Designing a minibinder for a Deinococcus DUF86 protein

The starting design is a helical minibinder of 84 residues that lays its first two helices against a DUF86 domain-containing protein from Deinococcus. Every structure and binding outcome here comes from prediction, and none has been measured.

Target sequence: MNQDEYGAVISSLHARTQAAISALGFTDVRDIDFDAPMPTRRMLRLHVAVVAQKCLDALMLAPTAVTPDSEEILNDLRFMVDGLEREVRLSGRG

Starting design: SLSLYEFFRMVVRALEALIDMVESNGIKDEKFLEAVEQIIDELIKIFRKSLAAEDDGDEDDEEFEKLLEELLEKREKFEKIIEA

The predicted pose of the binder on its target:
């Protein structure tokens, strides 16, 4: 993939993750308490999704260089975002 | 749906890409480097809490511990990169 395609995929994944987190009922990711002593498995997944969003934020802001690993990494992130969107469909039933 | 382990693996790989980009582009912006360090520290914190919450003693604990070791190695790599 070329640099423009890489940037477009990052932007798309960022937007999809942000929309999914919002659709799960979290209007502000800062409402998630990372310091809760006994987090549920669902809350831990949401915490990880928020960290993934922060990684995507950083990737969007910095000069990106396409490497041999870039496509595999993007595919892994796509798989994660697909899973998150599946949770939205199951919970939302809209 | 994805397991918690699968989510962690994906985020760790994205973090690796971020660290590689910092190194290959020679990024010196202090605010950006602090943001990356905070991302690493938050992930470690969530990972340690996940191990405590998943304390049922099966194969998943070993895989979580190996992934945590990998994450700590990436943190050390990042610190060396920003010190250079």
């Amino acid at each position: 993939m070329n640099q423009d395609e890489y940037g477009a995929v990052i932007s798309s994944l960022h937007a999809r993750t942000q929309a999914a987190i919002s659709a799960l009922g979290f209007t502000d990711v800062r409402d998630i308490d990372f310091d809760a002593p006994m987090p549920t498995r669902r809350m831990l997944r949401l915490h990880v999704a928020v960290v993934a969003q922060k990684c995507l934020d950083a990737l969007m802001l910095a000069p990106t260089a396409v490497t041999p690993d870039s496509e595999e990494i993007l595919n892994d992130l796509r798989f994660m975002v697909d899973g998150l969107e599946r949770e939205v469909r199951l919970s939302g039933r809209g | 749906s994805l397991s918690l382990y699968e989510f962690f693996r994906m985020v760790v790989r994205a973090l690796e890409a971020l660290i590689d980009m910092v190194e290959s582009n020679g990024i010196k912006d202090e605010k950006f480097l602090e943001a990356v360090e905070q991302i690493i520290d938050e992930l470690i914190k969530i990972f340690r809490k996940s191990l405590a919450a998943e304390d049922d003693g099966d194969e998943d604990d070993e895989e979580f511990e190996k992934l945590l070791e990998e994450l700590l190695e990436k943190r050390e790599k990042f610190e060396k990169i920003i010190e250079a």

The binder's first helix sets F7, M10, V11 and L18 along a largely hydrophobic strip of the target that includes V48, V51, L59 and M80. Its second helix runs from F32, beside target A58 and A62, to K45 and K49, beside the target loop around D35. Each trial makes substitutions in the baseline, the best design so far, and substituted positions always belong to the binder.

Q: Do F to V at position 7 and E to I at position 54 strengthen or weaken the complex?

A: They are predicted to weaken it. On the first helix, V7 meets target R45, V48 and M80 as F7 does, but its smaller side chain probably fills the space less well. In a loop, I54 only grazes target R41, with which E54 forms a salt bridge. Either change could be responsible, and neither is kept.

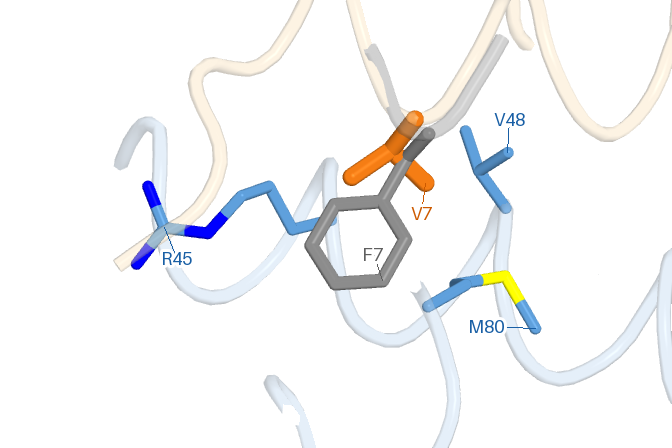
F to V at position 7 beside target R45, V48 and M80, with the old side chain gray, the new one orange and target residues blue. Only one of the repeated predictions is pictured each time, with dashes for its possible hydrogen bonds; the description keeps to bonds found in a majority of the models.

Q: Are F to Y at position 7, M to F at position 10 and D to N at position 20 favourable or unfavourable for binding?

A: Neither; the prediction looks neutral. Y7 trades target M80 for L84, F10 trades target D76 for F79, and N20 just brushes target D69. Binder L2 loses its backbone hydrogen bond to target R45. Gains and losses may cancel, and the baseline stands.

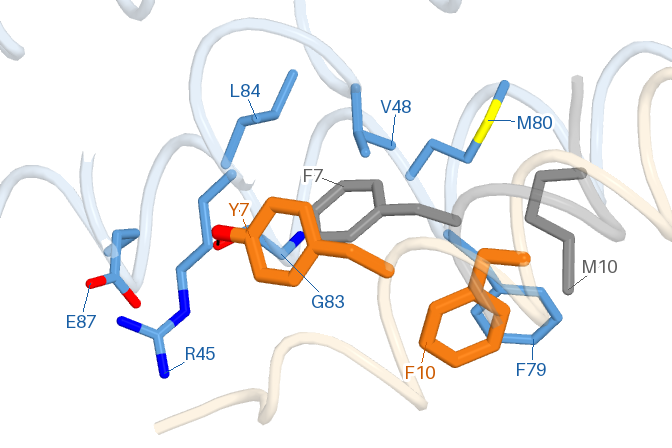
F to Y at position 7 and M to F at position 10, with target R45, V48, F79, M80 and L84.

Q: If a variant with N to K at position 25 and E to W at position 54 were built, would it beat the baseline?

A: Probably not; they are expected to be even. K25, ending the first helix, gains contact with target T64. W54 spreads over target T40, R41 and L44, but has no charge to pair with R41. The added surface may only offset the lost salt bridge, and both substitutions are dropped.

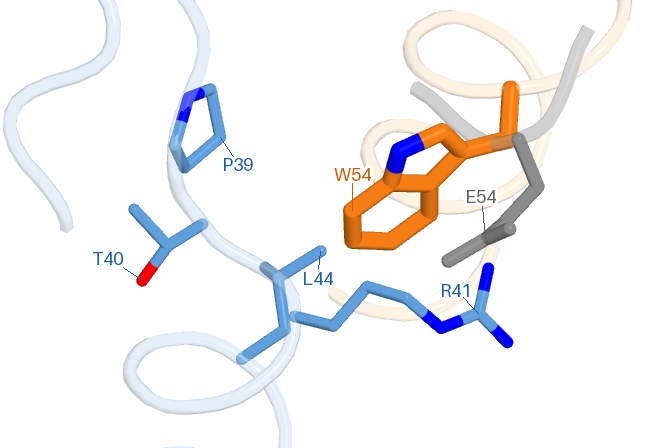
E to W at position 54, with target T40, R41 and L44.

Q: True or false: V to L at position 11 and L to F at position 18 make a weaker binder.

A: False, the predicted binding is stronger. L11 keeps target V48 and V51 and, in this model, exchanges A52 for M80. F18 adds target C55 to A58 and L59. Larger nonpolar side chains on the first helix plausibly fill the hydrophobic strip better, outweighing lost polar contacts at binder K49 and E54. Both enter the baseline.

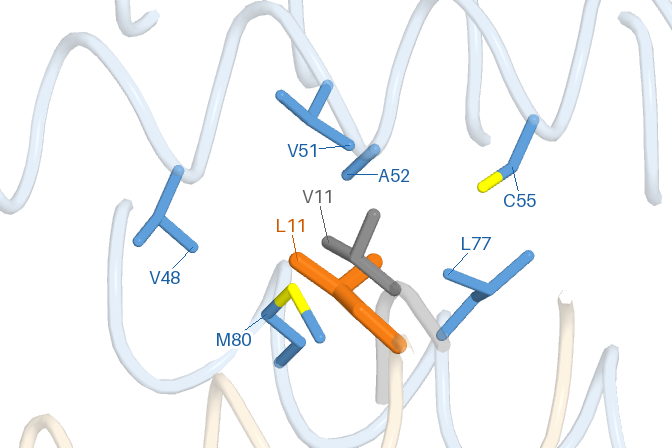
V to L at position 11, with target V48, V51, A52 and M80.

Q: Do L to F at position 2 and Q to D at position 38 strengthen or weaken the complex?

A: They do neither in the prediction. Near the binder's tip, F2 adds target M80 to F79. On the second helix, D38 forms a salt bridge with target K54, where Q38 has no steady partner. These added contacts do not explain the flat result, and the baseline is unchanged.

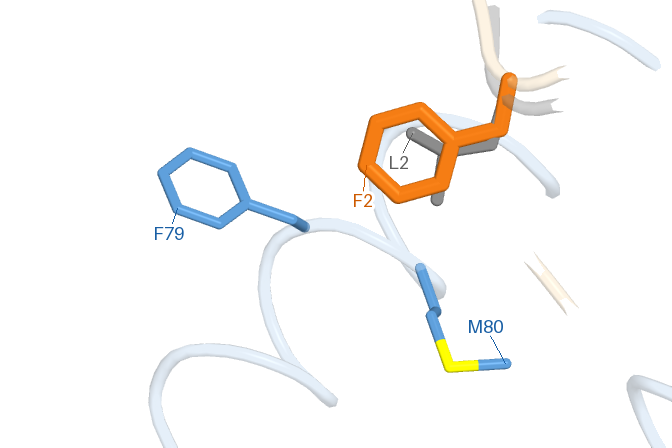
L to F at position 2, with target F79 and M80.

Q: Are F to N at position 32, K to R at position 49 and D to F at position 55 favourable or unfavourable?

A: Strongly unfavourable, by prediction. The variant cannot be placed reliably on the target, so its contacts are unknown. In the baseline, F32 covers target A58, L61 and A62, K49 bonds to target F34 and D35, and D55 pairs with target R41. Putting a small polar group on that nonpolar patch is one possible cause. All are discarded.

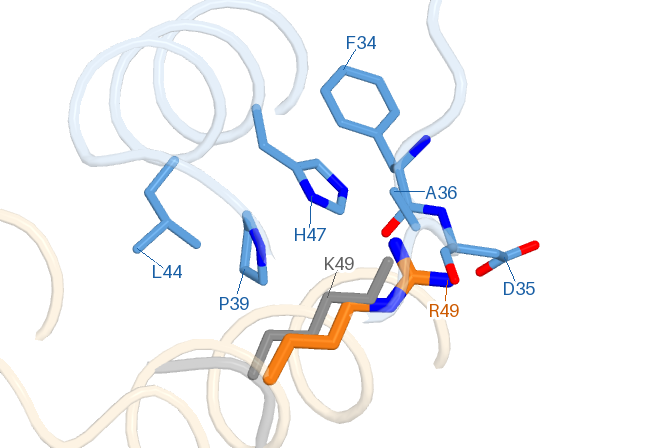
K to R at position 49, laid onto the earlier design's pose, with target F34, D35 and A36.

Q: Would a variant with L to M at position 4, F to I at position 32 and D to A at position 56 beat the baseline?

A: Probably not; it is expected to fall short. M4 keeps target L44 and R45, while A56 gives up only a glancing touch on target R41. I32 holds target L61 and A62 but loses A58, suggesting that it covers less than the ring does. That cause is not isolated, and the baseline stays.

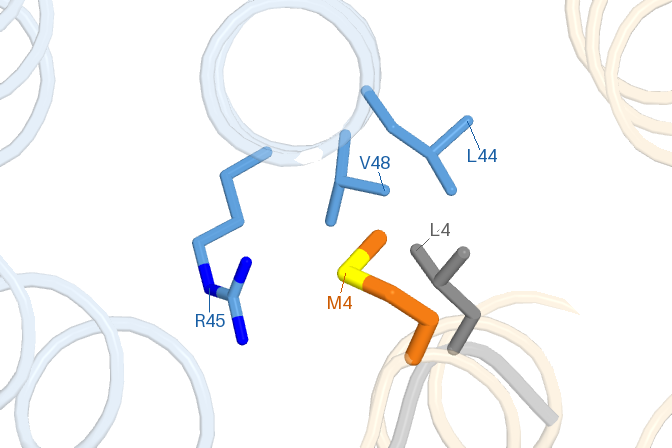
L to M at position 4, with target L44, R45 and V48.

Q: True or false: D to N at position 20 and E to D at position 42 make a weaker binder.

A: False, the modelled binding strengthens. On the second helix, E42 hydrogen-bonds to target H47, whereas the shorter D42 lies against target F34 and forms a salt bridge with K54. Binder K45 and I46 also settle against target F34. N20 barely reaches target D69, though removing a negative charge near it may help. Both are carried forward.

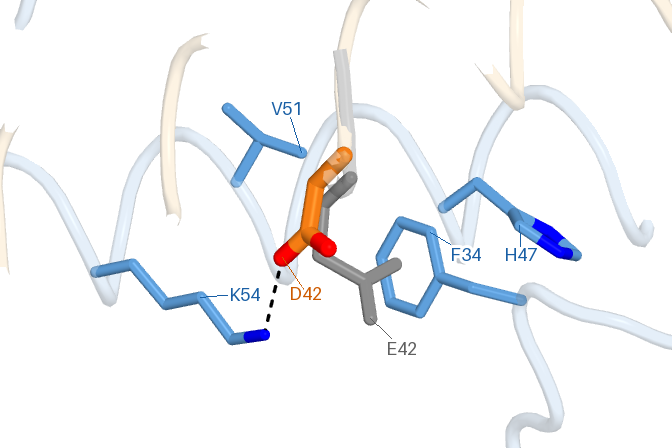
E to D at position 42, with target F34, H47 and K54.

Q: Do L to G at position 4 and M to Q at position 21 strengthen or weaken the complex?

A: They weaken it greatly in the prediction. G4 has no side chain to cover target L44, and glycine can loosen a helix. M21 rests on target D69 and S70, while the polar Q21 only skims target T64 and S70. Other contacts along the first helix also fade, suggesting a poorer fit at both ends. Neither is kept.

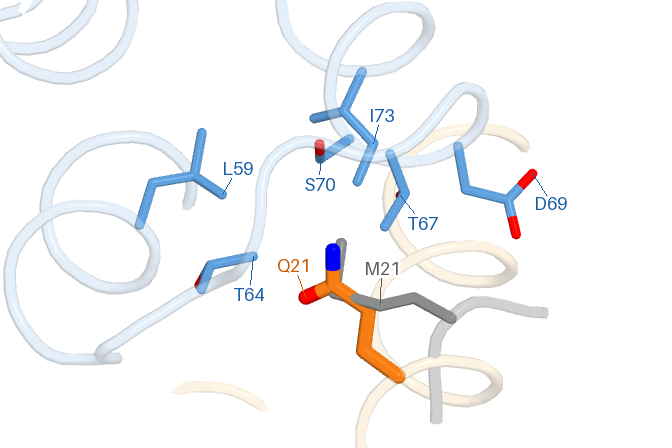
M to Q at position 21, with target T64, D69 and S70.

Q: Are L to K at position 43 and K to I at position 45 favourable or unfavourable?

A: Strongly unfavourable in the model, which finds no dependable placement. In the baseline's second helix, L43 touches target V51, and K45 lies on target F34 and pairs with D35. The substitutions put a charge at a nonpolar site and remove one from a salt bridge, and either could be costly. The baseline stands.

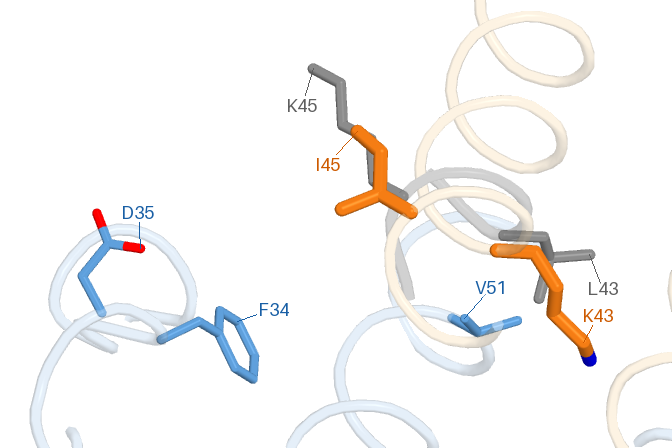
K to I at position 45 and L to K at position 43, with target F34, D35 and V51.

Q: If built, would a variant with S to W at position 1, L to I at position 11 and S to Q at position 24 beat the baseline?

A: Probably not; its predicted binding is weaker. W1 gains packing on target E87, and Q24 loses a faint contact with target D69. I11 keeps target V51 and M80 but misses V48 and A52, both reached by L11 in this comparison. Branching close to the backbone may suit this site less well. All are dropped.

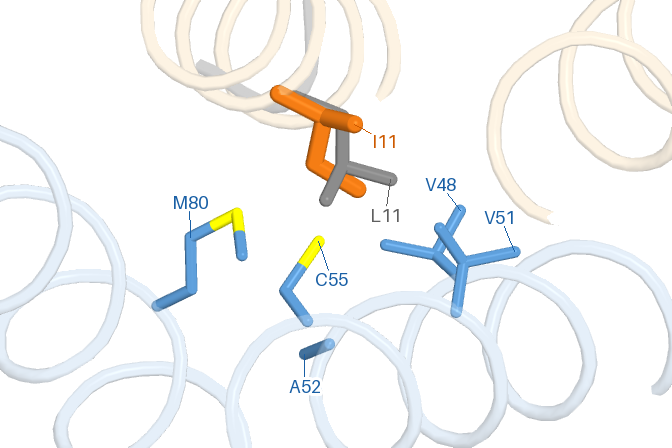
L to I at position 11, with target V48, V51, A52 and M80.

Q: True or false: F to M at position 32 and K to D at position 45 make a weaker binder.

A: True, it is predicted to be far weaker, with no trustworthy bound arrangement. Position 32 loses the ring that spans target A58, L61, A62 and P63. Position 45 turns negative where it had paired with target D35, which could cause repulsion. The effects cannot be separated, and neither substitution is kept.

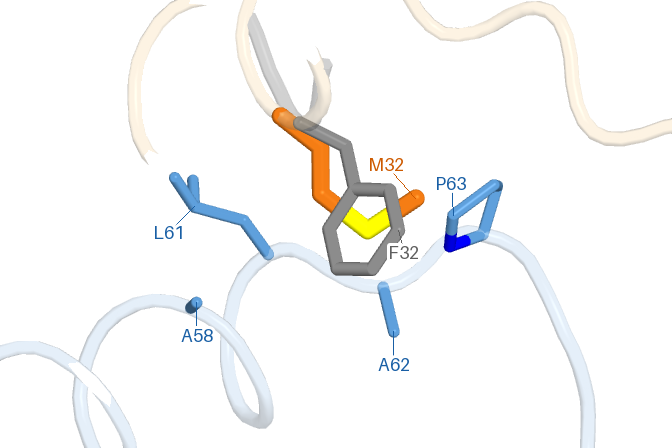
F to M at position 32, laid onto the earlier design's pose, with target A58, L61, A62 and P63.

Q: Do F to L at position 7, L to Y at position 11 and I to G at position 46 strengthen or weaken the complex?

A: They are computed to weaken it. L7 retains target V48 but loses M80 and L84. Y11 exchanges target A52 for H47, bringing a hydroxyl into a mostly nonpolar site. G46 leaves target F34, hardly meets H47 and may destabilize the second helix. Thinner packing is a plausible explanation, and the baseline stays.

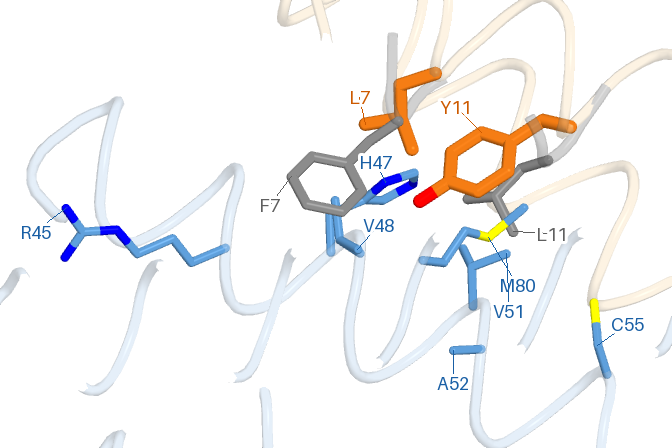
L to Y at position 11 and F to L at position 7, with target H47, V48, V51 and M80.

Q: Are R to K at position 13 and A to M at position 14 favourable or unfavourable?

A: Neither; predicted binding is about the same. Midway along the first helix, K13 preserves the salt bridge to target D76, as a like charge can. M14 reaches target D76, L77 and M80, where A14 makes only faint contacts. The extra packing brings no evident gain, so neither is adopted.

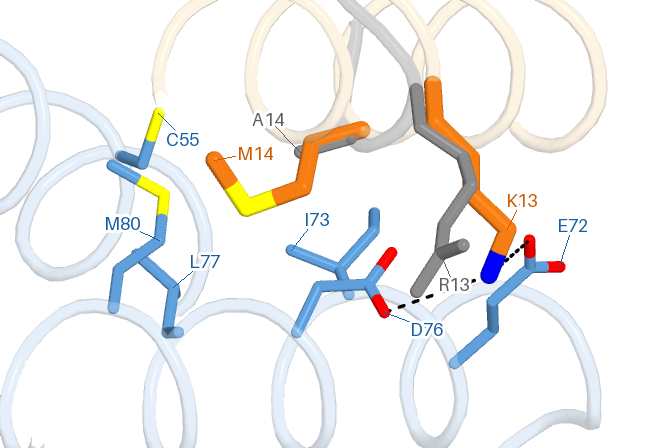
A to M at position 14 and R to K at position 13, with target D76, L77 and M80.

Q: Would a variant with S to V at position 1, L to F at position 4 and N to Y at position 20 beat the baseline?

A: Probably not; the prediction has it falling short. V1 shifts from grazing target E87 to grazing R45 and L90. F4 adds target R45 to L44, and Y20 leans on target D69. The contacts offer no clear reason for the decline, and all three are dropped.

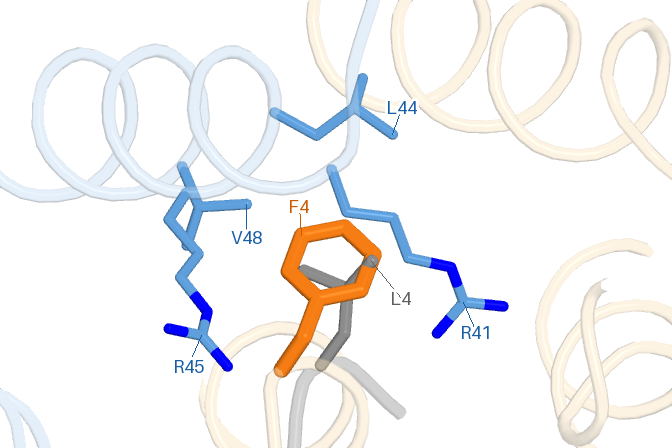
L to F at position 4, with target L44 and R45.

Q: True or false: I to E at position 27 and D to F at position 29 make a weaker binder.

A: True, the expected binding is weaker. Both sit in the loop between the first two helices. I27 nestles against target P63 and T64, whereas E27 has no lasting contact, perhaps because its charge favours water. F29 gains packing on target P63, apparently without making up the difference. The baseline stands.

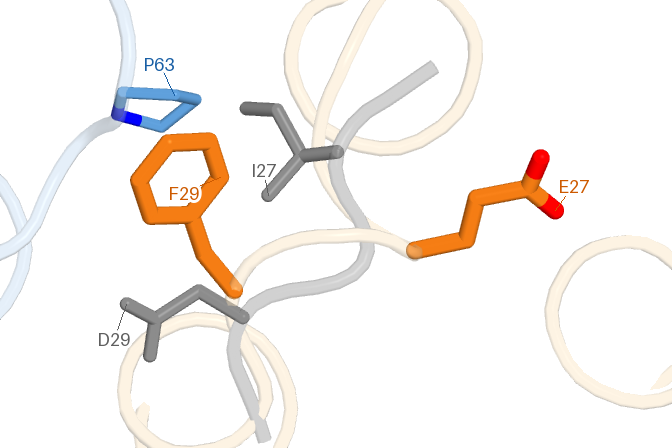
I to E at position 27 and D to F at position 29 beside target P63, with the old binder laid onto the new pose.

Q: Do A to R at position 17 and I to S at position 46 strengthen or weaken the complex?

A: They are predicted to strengthen it. R17 keeps target I73 and extends to E72, bringing positive charge to an acidic area. S46 stays against target F34 and H47 and adds a hydrogen bond to H47, which neither isoleucine nor glycine can offer from a side chain. Binder S50 also meets target L44. Both substitutions join the baseline, their separate shares unknown.

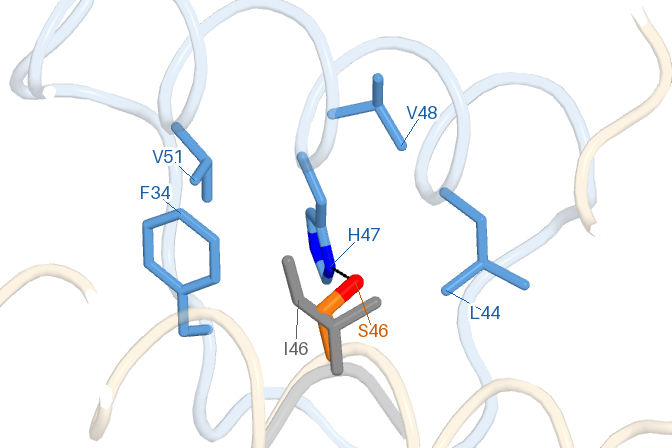
I to S at position 46, with target F34, L44 and H47.

Q: Are F to Y at position 7, N to Y at position 25 and D to P at position 56 favourable or unfavourable?

A: Favourable, by prediction. Y7 keeps ring contacts with target V48, M80 and L84 and adds hydrogen bonds to target E87 and the L84 backbone. Those bonds are absent from the earlier, neutral trial with Y7, so its value may depend on context. Y25 adds target T67 to T64, while position 56 has no steady contact either way. All are kept.

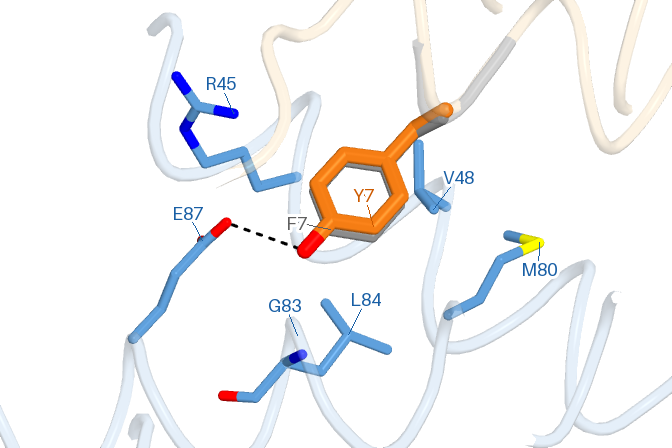
F to Y at position 7, with target V48, M80, L84 and E87.

Q: If built, would a variant with F to Y at position 8, K to S at position 49 and F to I at position 64 beat the baseline?

A: Most likely yes, according to the model. Y8 meets target V48 just as F8 does, and position 64, on the third helix, makes no steady target contact. S49 gives up target D35, keeps P39 and hydrogen-bonds to the F34 backbone. A short side chain may let this loop sit closer, since binder A53 now reaches target P39. All enter the baseline.

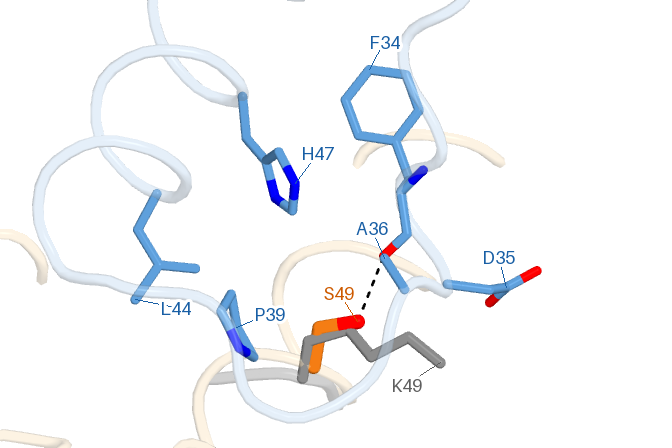
K to S at position 49, with target F34, D35 and P39.

That baseline is the best design overall. It is predicted to bind far better than the start, and its interface is modelled with confidence.

Final design: SLSLYEYYRMLVRALERFINMVESYGIKDEKFLEAVEQIIDDLIKSFRSSLAAEDPGDEDDEEIEKLLEELLEKREKFEKIIEA

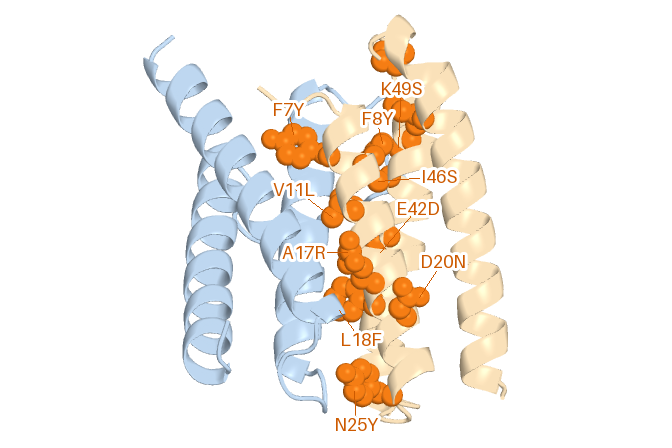
The whole final complex, with the target pale blue, the binder pale orange and side chains that differ from the start as orange spheres.

Because the substitutions come in groups, what this target wants is inferred position by position. The predictions favour large side chains along the binder's first helix: Y7 between target V48 and M80 with its hydroxyl toward E87, L11 over target V48 and V51, and F18 over target C55, A58 and L59. Binder L4 and M21 support the ends, while Y25, I27 and F32 cover the target from A58 to T67.

Around this core, the predictions favour complementary charges: binder R13 and R17 facing target D76 and D69, binder D42 facing target K54, and binder K45 facing target D35. Small hydrogen-bonding side chains suit positions 46 and 49, beside target H47 and the F34 backbone.

The predictions argue against shrinking the ring at position 7, replacing L4, L11, M21, F32 or K45 as tried here, putting glycine in the contact helices, or adding charge at positions 27 and 43. Extra contact alone, as at positions 2, 14 and 38, brings no predicted gain.